Designing a minibinder for 2-hydroxychromene-2-carboxylate isomerase

The target is 2-hydroxychromene-2-carboxylate isomerase from Myxococcota, possibly a single domain of it.

Target sequence: MIDLNSKTVECWFDYSSPFAYLGTTQIERVAREHGARVAWRPFLLGALFKQIGTPLVPLESFGEAKRRHARIDLERWADHWGVPFRFTSRFPLRTVDALRVTLLLDDALSLEGDRRASLVHAIMRACWVEDRDPADPDVLRACLREASLDPALLDRAGDAKQTLFDATTRAMEIGAPGAPCFVVGNQLFWGQDRLDFVGKALAGWRVPAPGSRVSGST

Starting binder: RRRRLEEIKEALRKMYARAGFDSEKEVEEMIKVADKYFDDKVLDDLLSFVLEKIDSEDVEFAVDELYYLFYMTPAFGVSSSAISKFLS

This is the structural model for those sequences.
């Protein structure tokens, strides 16, 4: 439960998602506008999709139109936010070590919270602005240095194996359908394009669970 | 090519078993995706990746990463060069 005197918005993300990148460029502003802090929640998106169990073969039925629109939509949102964006030439990205090293740092609610945010931004920039490979240990070491962290931290990524497993299990338990997801109290908002709702939720806005609404006489 | 796909199928079954997953249906679907979208070089890269990861302490996460590749390939139309980079 979020304390009214120390509001928190959780940002659930994987570096493999370009929509998560866009969300991470804006969530701190949204949180600040409402006196809230961001808690950074890395998780492994591939594990989430596997648990959901969407059949792989029917995915080709999404068609070229949906794929083309997703690419254009990313460019539109990047322009709207005024942030740099370059769709990676390496899609899809392998992100386990990047997620693990991020989880070695405490989240935003601790003394090391600013360090985690700095690393998140460095790795997201590497992936979605600089077209660099987050699976390359030299890239991750450079991101650590950019965040003013010891690059040797990457050598300890294996220590976060259970932490990443637990974080990913938590993403499944809260009902995340993808990335990014933002959580305010017990409300989950999926997508970087839902940040207006996230801001409203931080200001106290709540909508009853589906089917529980009495307006309209049902 | 057919023999390559059968080698990959068997390796994937072993990888899934080592990871504690019972997912013959997922392996069958992965083979269909590989057959449709992966050229012969990418199939070699896939086999090498799977064989390397079977005995890894990270085999569970390797399955998860591989599932992500196979999810995104039909959904986004991922290129052969991008798939090879993922598997390298």
């Amino acid at each position: 439960m979020i304390d009214l005197n120390s509001k928190t918005v959780e940002c659930w993300f994987d570096y493999s998602s370009p929509f998560a990148y866009l969300g991470t460029t804006q969530i701190e502003r949204v949180a600040r506008e409402h006196g809230a802090r961001v808690a950074w929640r890395p998780f492994l998106l591939g594990a989430l999709f596997k648990q959901i169990g969407t059949p792989l073969v029917p995915l080709e039925s999404f068609g070229e139109a949906k794929r083309r629109h997703a690419r254009i939509d990313l460019e539109r949102w990047a322009d709207h936010w005024g942030v740099p964006f370059r769709f990676t030439s390496r899609f899809p990205l392998r992100t386990v070590d990047a997620l693990r090293v991020t989880l070695l740092l405490d989240d935003a609610l601790s003394l090391e919270g600013d360090r985690r945010a700095s690393l998140v931004h460095a790795i997201m920039r590497a992936c979605w602005v600089e077209d660099r490979d987050p699976a390359d240990p030299d890239v991750l070491r450079a991101c650590l240095r950019e965040a003013s962290l010891d690059p040797a931290l990457l050598d300890r990524a294996g220590d976060a194996k259970q932490t990443l497993f637990d974080a990913t299990t938590r993403a499944m338990e809260i009902g995340a359908p993808g990335a990014p997801c933002f959580v305010v109290g017990n409300q989950l908002f999926w997508g970087q394009d839902r940040l207006d709702f996230v801001g409203k939720a931080l200001a106290g806005w709540r909508v009853p669970a589906p089917g529980s609404r009495v307006s309209g006489s049902t | 090519r057919r023999r390559r796909l059968e080698e990959i199928k068997e390796a994937l079954r072993k990888m899934y078993a080592r990871a504690g997953f019972d997912s013959e249906k997922e392996v069958e679907e992965m083979i269909k995706v590989a057959d449709k979208y992966f050229d012969d070089k990418v199939l070699d890269d896939l086999l090498s990746f799977v064989l390397e990861k079977i005995d890894s302490e990270d085999v569970e996460f390797a399955v998860d990463e591989l599932y992500y590749l196979f999810y995104m390939t039909p959904a986004f139309g991922v290129s052969s060069s991008a798939i090879s980079k993922f598997l390298s």

All structures and binding outcomes here are predicted by computation, not measured.

Problem: Assess whether M72L/P74R damages binding to the target.

Solution: It does; predicted binding suffers. Binder Met72 touches target Phe49, Phe91 and Pro92, but the shorter, branched leucine misses Phe49. Arg74 keeps the backbone hydrogen bond to target Arg67 while trading proline's contacts with target Leu59 and Glu60 for Pro58. Either loss could matter. The starting design remains the incumbent, the best so far, on which each step builds.

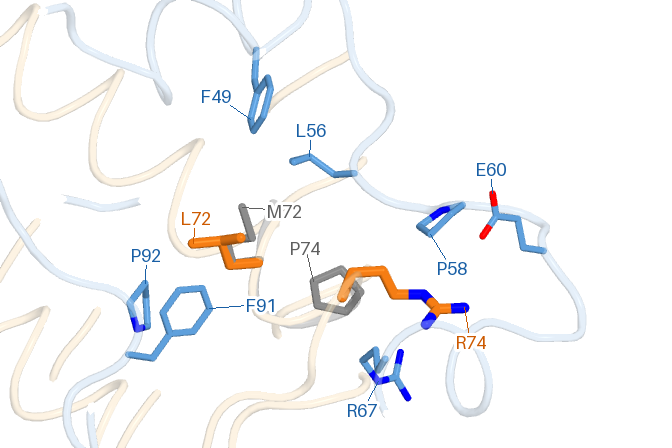
M72L and P74R near target Phe49, Pro58 and Phe91, with old side chains gray, new ones orange and target residues blue. In every panel, a dashed line is a polar contact in that particular model; some don't hold up in repeat predictions, and the text doesn't count them.

Problem: Does the E29K/F61Y/F76M variant bind more tightly than the incumbent?

Solution: No, about as tightly in the prediction. Binder Tyr61 occupies phenylalanine's site among target Leu44, Val96, Arg100 and Leu164, adding hydrogen bonds to the backbone of Lys161 and Phe165. Binder Lys29 loses glutamate's bond to the target Leu56 backbone, and Met76 exchanges target Ala70 for Arg67. Gains and losses may cancel, and the incumbent stays.

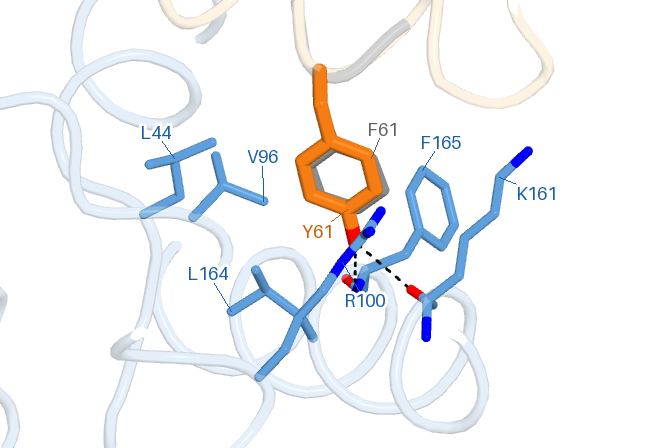
F61Y among target Leu44, Val96, Lys161 and Phe165.

Problem: Describe how the Y37L/F49K/Y68Q variant binds compared with the incumbent.

Solution: It is predicted to bind far more weakly and is dropped. Binder Tyr68 lies against target Leu45, Gly46, Phe49 and Pro92 and hydrogen-bonds to Ser16. Glutamine still bonds to Ser16 but gives up most of the ring's nonpolar contact. Binder Lys49 also puts positive charge near target Arg94, and Leu37 cannot hydrogen-bond to target Glu60 as tyrosine does.

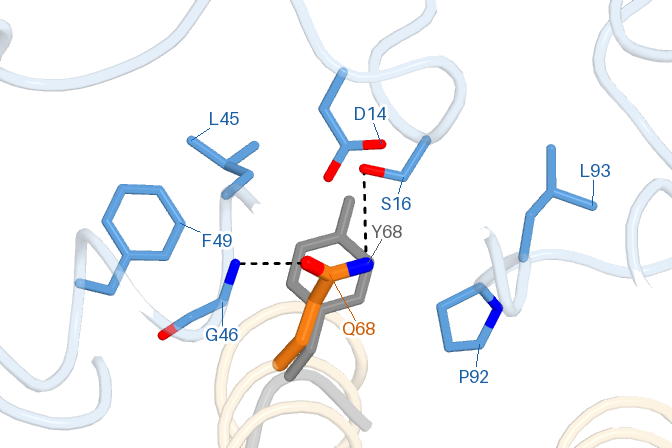
Y68Q beside target Ser16, Gly46, Phe49 and Pro92.

Problem: Is binding enhanced by K32Y/Y37W/S88T?

Solution: No, predicted binding is essentially unaltered, so the incumbent stays. Binder Tyr32 retains contact with target Val57 and gains a hydrogen bond to target Glu60, perhaps replacing the one lost with Y37W. Binder Thr88 loses the backbone bond to target Arg94. These outlying positions appear tolerant.

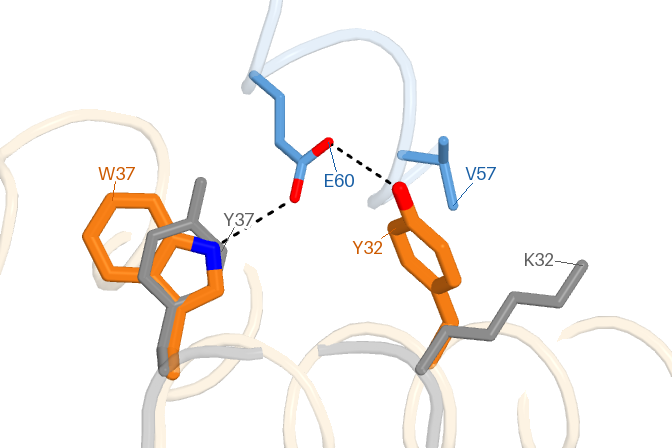
K32Y and Y37W near target Val57 and Glu60.

Problem: Assess whether E65Q/M72Y/F76I damages binding.

Solution: It does; predicted binding suffers badly, and the variant is discarded. Binder Glu65 forms a salt bridge with target Arg94, which neutral glutamine cannot do. Binder Tyr72 loses target Pro92, while Ile76 keeps Phe91 and shifts from Ala70 to Arg67. The missing charge pair is a plausible cause, though it is not tested alone.

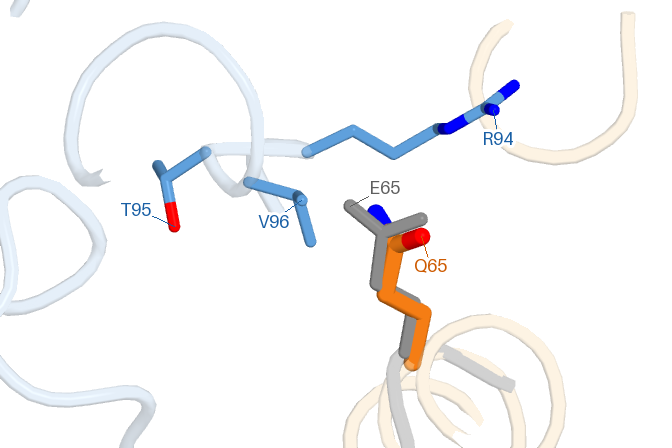
E65Q beside target Arg94, Thr95 and Val96.

Problem: Does the D64Y/E65Y/L69W variant bind more tightly than the incumbent?

Solution: No, it is modelled to bind much less tightly and is set aside. Binder Tyr64 keeps target Leu44 and Ala47 and adds Lys50, while Trp69 meets Pro92 as leucine does. Binder Tyr65 bonds to the target Pro92 backbone but forfeits the Arg94 salt bridge and Val96 contact. That loss, or crowding from several large rings, may be responsible.

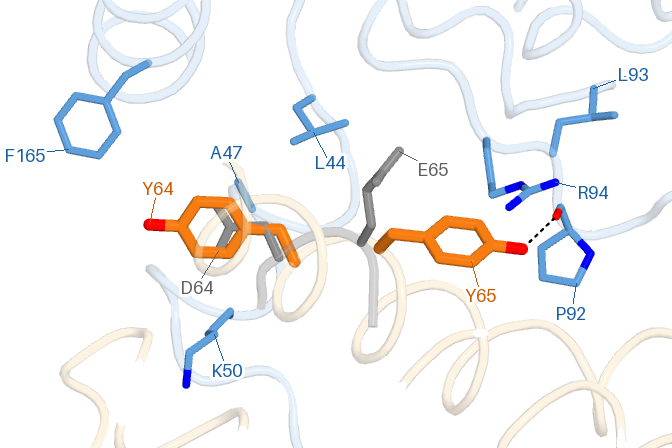
D64Y and E65Y near target Leu44, Lys50, Pro92 and Arg94.

Problem: Describe how the E29V/E65D variant binds compared with the incumbent.

Solution: It binds far more weakly in the model, and the incumbent holds. Binder Asp65 preserves the salt bridge to target Arg94 but, being a carbon shorter, no longer rests against Arg94 or Val96. Binder Val29 touches target Leu56 without bonding to its backbone. Position 65 may need length as well as charge.

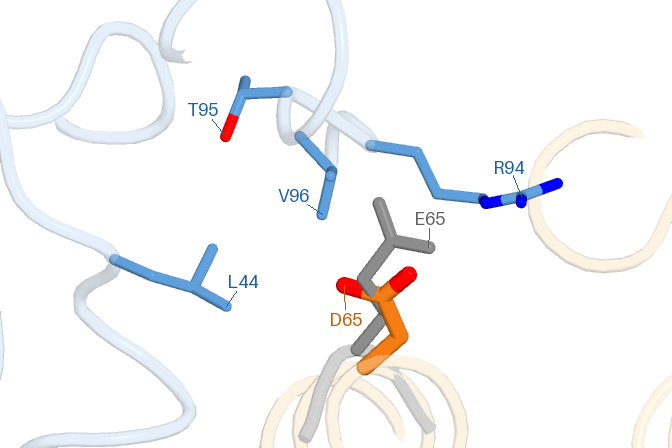
E65D near target Arg94, Thr95 and Val96.

Problem: Is binding enhanced by Y67R/Y68R/P74R?

Solution: No, predicted binding is greatly diminished, and the variant is dropped. No reliable bound arrangement emerges, so its contacts are unknown. In the incumbent, binder Tyr67 and Tyr68 both lean on target Phe49, and Tyr67 also touches Lys50 and Leu56. Arginines probably suit this largely nonpolar patch poorly, especially with a lysine nearby.

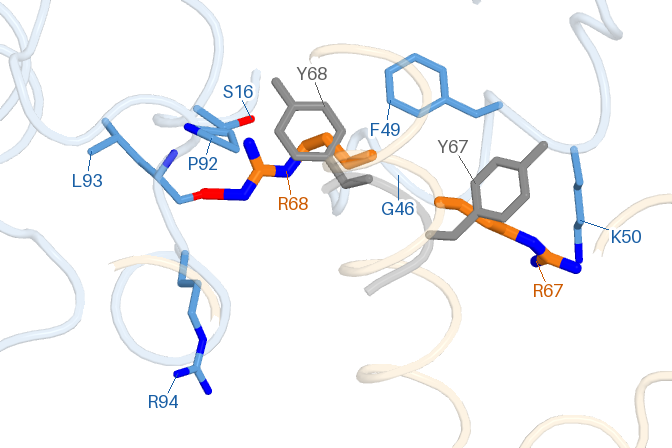
Y67R and Y68R with target Ser16, Phe49, Lys50 and Pro92.

Problem: Assess whether Y16V/D64E/Y68Q damages binding.

Solution: It does; computed binding suffers, and the incumbent stays. Binder Gln68 touches target Gly46 and Phe49 but again lacks Leu45 and Pro92. Binder Val16 loses target Lys50, while Glu64 keeps aspartate's contacts. Both Y68Q variants fall behind, suggesting that hydrogen bonds cannot substitute for the ring.

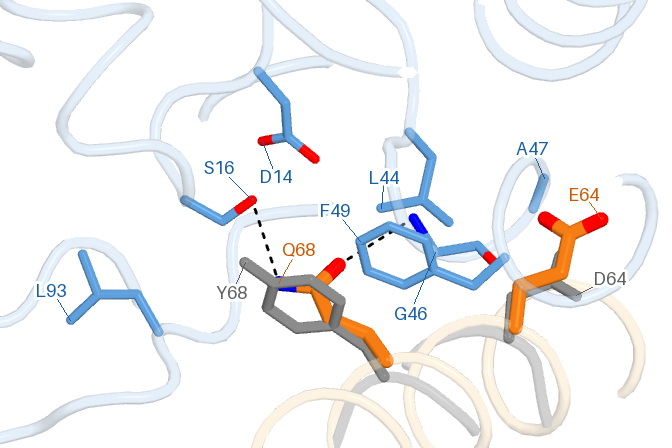
Y68Q and D64E near target Ser16, Leu44, Gly46 and Phe49.

Problem: Does the Y16W/V63K/K85L variant bind more tightly than the incumbent?

Solution: No, far less tightly by prediction, so it is not kept. Binder Leu85 replaces a like-charge encounter with target Arg90 by simple contact, which looks favorable. However, binder Trp16 and Lys63 only graze target Lys50, which tyrosine and valine both press against. Bringing one lysine near another may add to the cost.

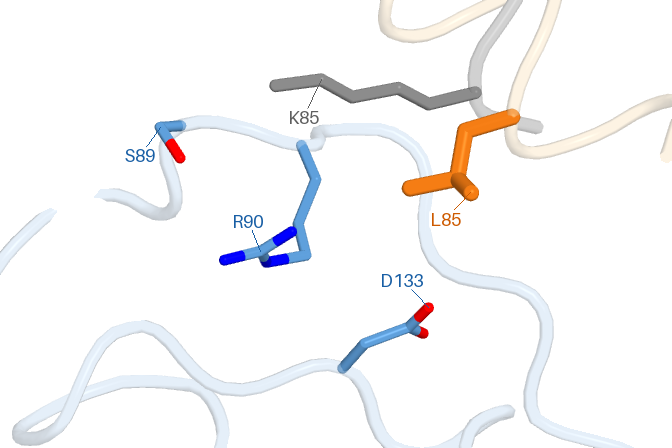
K85L near target Ser89, Arg90 and Asp133.

Problem: Describe how the E26D/F61Y/A82S variant binds compared with the incumbent.

Solution: It is predicted to bind more tightly and becomes the incumbent, carrying all three mutations forward. Binder Tyr61 keeps all of phenylalanine's contacts, and its hydroxyl allows hydrogen bonds to the backbone of target Lys161 and Phe165. The shorter binder Asp26 gives up the salt bridge to target Lys50, which binder Asp64 takes over. Ser82, like alanine, hardly meets the target. Tyr61 is an appealing explanation, but it is not isolated, and its earlier combination brings no net gain.

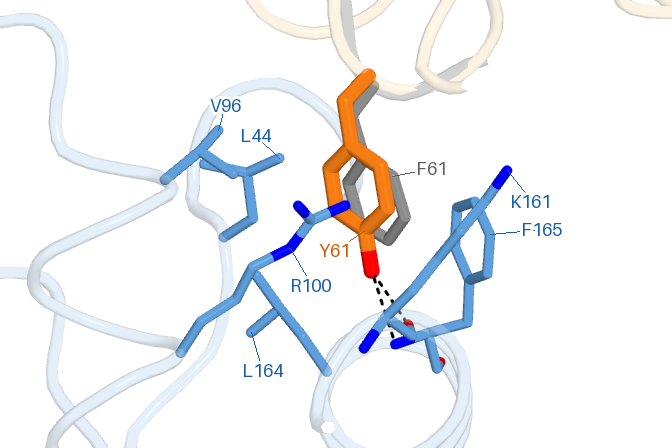
F61Y with target Arg100, Lys161, Leu164 and Phe165.

Problem: Is binding enhanced by K36N/Y71D/A75F?

Solution: No, it is sharply diminished in the prediction, and the new incumbent stands. Binder Tyr71 spans target Phe49, Thr54, Leu56 and Leu59. Aspartate bonds to the Leu56 backbone but covers less of this nonpolar surface, where its charge is probably costly. Binder Asn36 loses the salt bridge to target Glu60. New contacts from binder Phe75 to target Phe62 and Ala70 do not rescue the variant.

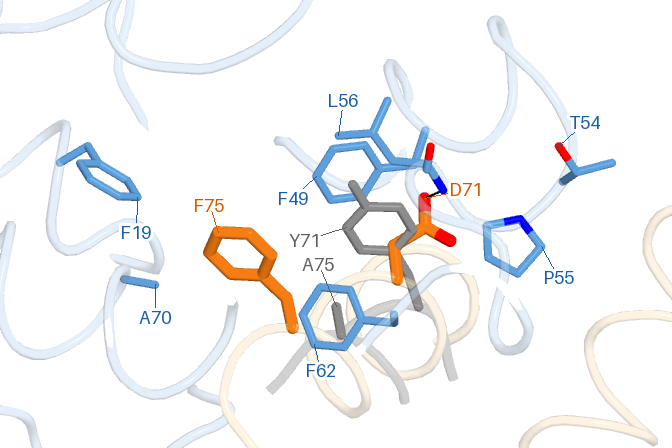
Y71D and A75F near target Phe49, Leu56, Phe62 and Ala70.

Problem: Assess whether E29D/E65Q/Y71V damages binding.

Solution: It does; modelled binding suffers, and the mutations are dropped. Binder Val71 is nonpolar but reaches neither target Leu56 nor Leu59. Binder Gln65 touches target Arg94 and Val96 without a salt bridge, and Asp29 loses the bond to the Leu56 backbone. Each removes something, so the cost may be shared.

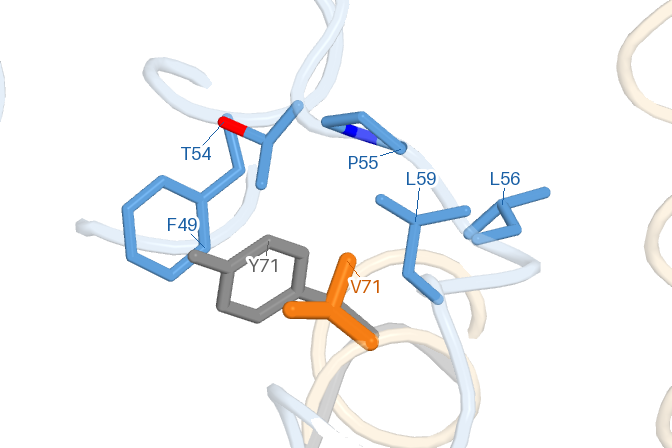
Y71V beside target Phe49, Thr54, Leu56 and Leu59.

Problem: Does the Y16M/F76L variant bind more tightly than the incumbent?

Solution: No, it is expected to bind much less tightly and is discarded. Binder Met16 loses only a faint contact with target Lys50. Leu76 keeps target Phe91 and adds a backbone bond to Arg71. Elsewhere, salt bridges to target Glu60 and Lys161 disappear, but contacts at the mutated sites do not explain so large a drop.

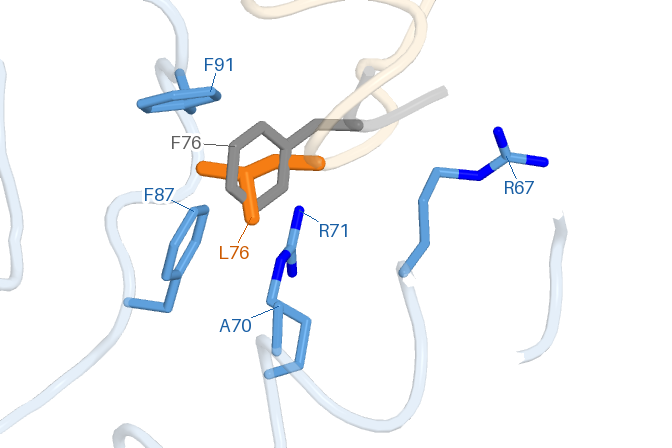
F76L near target Arg67, Arg71 and Phe91.

Problem: Describe how the L69Y/M72G variant binds compared with the incumbent.

Solution: Its predicted binding is far weaker, and the incumbent remains. Binder Tyr69 still touches target Pro92, but Gly72 has no side chain to replace methionine against Phe91 and Pro92. Glycine also tends to destabilize helices, which might explain why binder Tyr68, a turn away, loses its hydrogen bond to target Ser16.

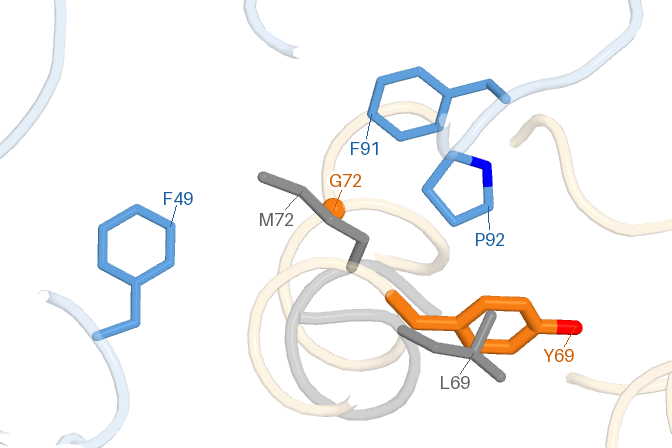
M72G and L69Y near target Phe49, Phe91 and Pro92.

Problem: Is binding enhanced by E57R/F70H/F86Y?

Solution: No, computed binding is much diminished, so nothing is kept. Binder Arg57 retains the backbone bond to target Lys161 but places like charges together. The more polar His70 moves from target Leu56 to Pro55. Binder Tyr86 keeps phenylalanine's contacts and adds target Leu93, making the other two mutations likelier causes.

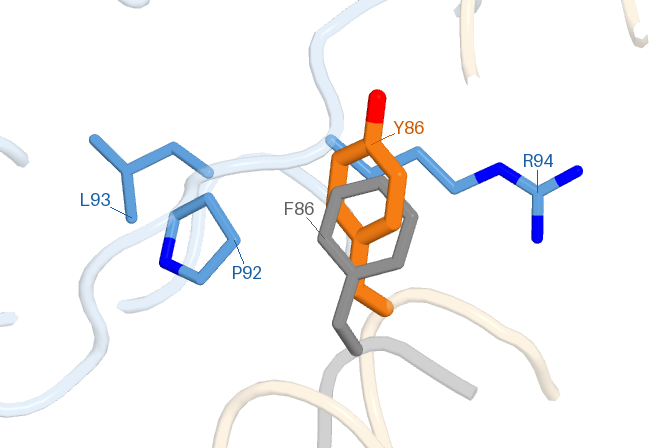
F86Y beside target Pro92, Leu93 and Arg94.

Problem: Assess whether E60Y/Y71R/A75L damages binding.

Solution: It does; predicted binding suffers severely, and the incumbent stays. Binder Tyr60 touches target Lys161 and Phe165 but sacrifices glutamate's salt bridge to Lys161. Binder Arg71 loses target Leu56 and Leu59, and Leu75 merely brushes Arg67. Acidic, small nonpolar and basic replacements for Tyr71 all appear in weaker variants, suggesting its broad ring matters.

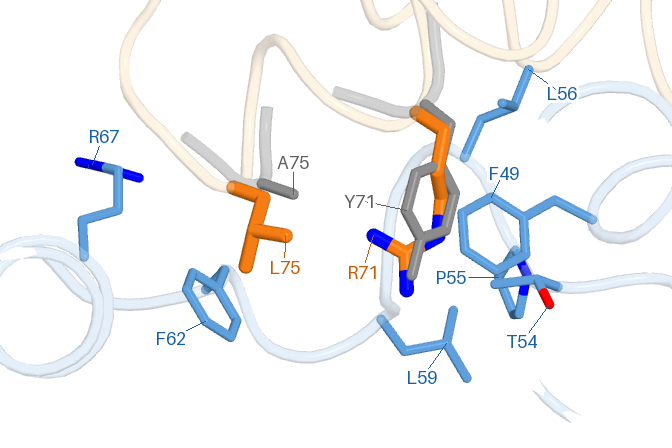
Y71R and A75L near target Phe49, Leu56, Leu59 and Arg67.

Problem: Does the A17E/D64F variant bind more tightly than the incumbent?

Solution: Yes, more tightly in the prediction, and it becomes the incumbent. Binder Phe64 keeps target Leu44 and Ala47 and extends across Lys50 and Phe165, covering nonpolar surface that aspartate cannot. Its salt bridge to target Lys50 is gone, but binder Asp26 now supplies one. Position 17 has no stable target contact either way, so Phe64 is the likelier contributor, though an indirect effect of Glu17 is possible. This also suggests that the ring at 64 may not be the problem in D64Y/E65Y/L69W.

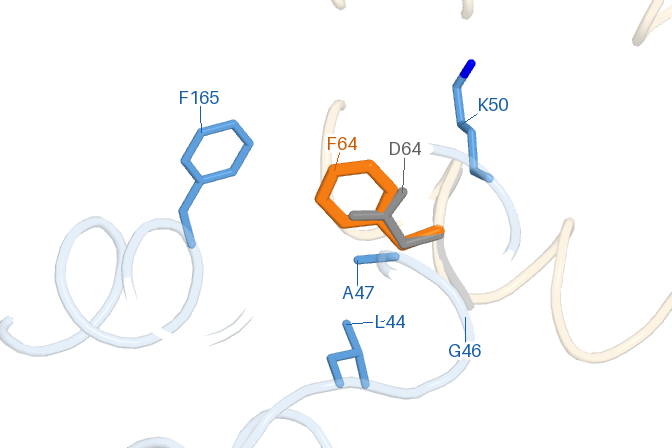
D64F among target Leu44, Ala47, Lys50 and Phe165.

The best design overall carries A17E/E26D/F61Y/D64F/A82S. It is predicted to bind far more tightly than the starting design, with a confidently modelled interface.

Final binder: RRRRLEEIKEALRKMYERAGFDSEKDVEEMIKVADKYFDDKVLDDLLSFVLEKIDSEDVEYAVFELYYLFYMTPAFGVSSSSISKFLS

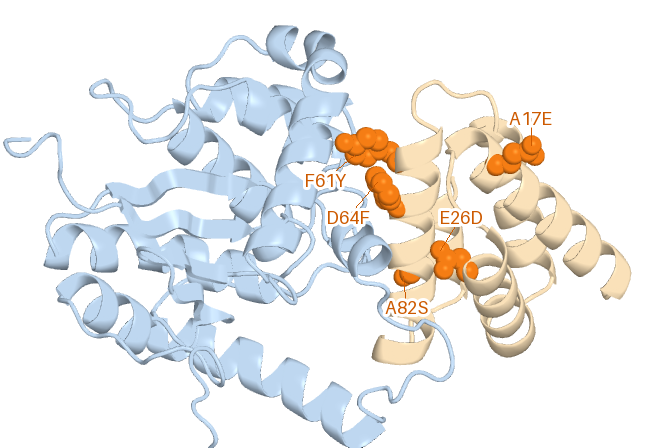
The final complex, with the target pale blue, the binder pale orange and side chains that differ from the start as orange spheres.

The predictions favor a binder whose fourth helix presents a row of aromatic side chains, although grouped mutations leave each position's share uncertain. Binder Tyr61 fills the site by target Val96 and Leu164 while bonding to the backbone, and Phe64 covers target Leu44, Ala47 and Phe165. Binder Tyr67, Tyr68 and Tyr71 surround target Phe49, with Tyr68 also bonding to Ser16. Binder Leu69, Met72, Phe76 and Phe86 provide nonpolar cover over the target's Phe91 and Pro92.

Around this core, the predictions favor acids facing the target's positive residues: binder Asp26 at Lys50, Asp58 at Arg100, Glu60 at Lys161 and Glu65, with its full length, at Arg94. They disfavor shrinking or charging the central tyrosines, putting glycine at 72, removing the charge at 60 or 65, and placing positive side chains near target Lys50, Arg94 or Lys161.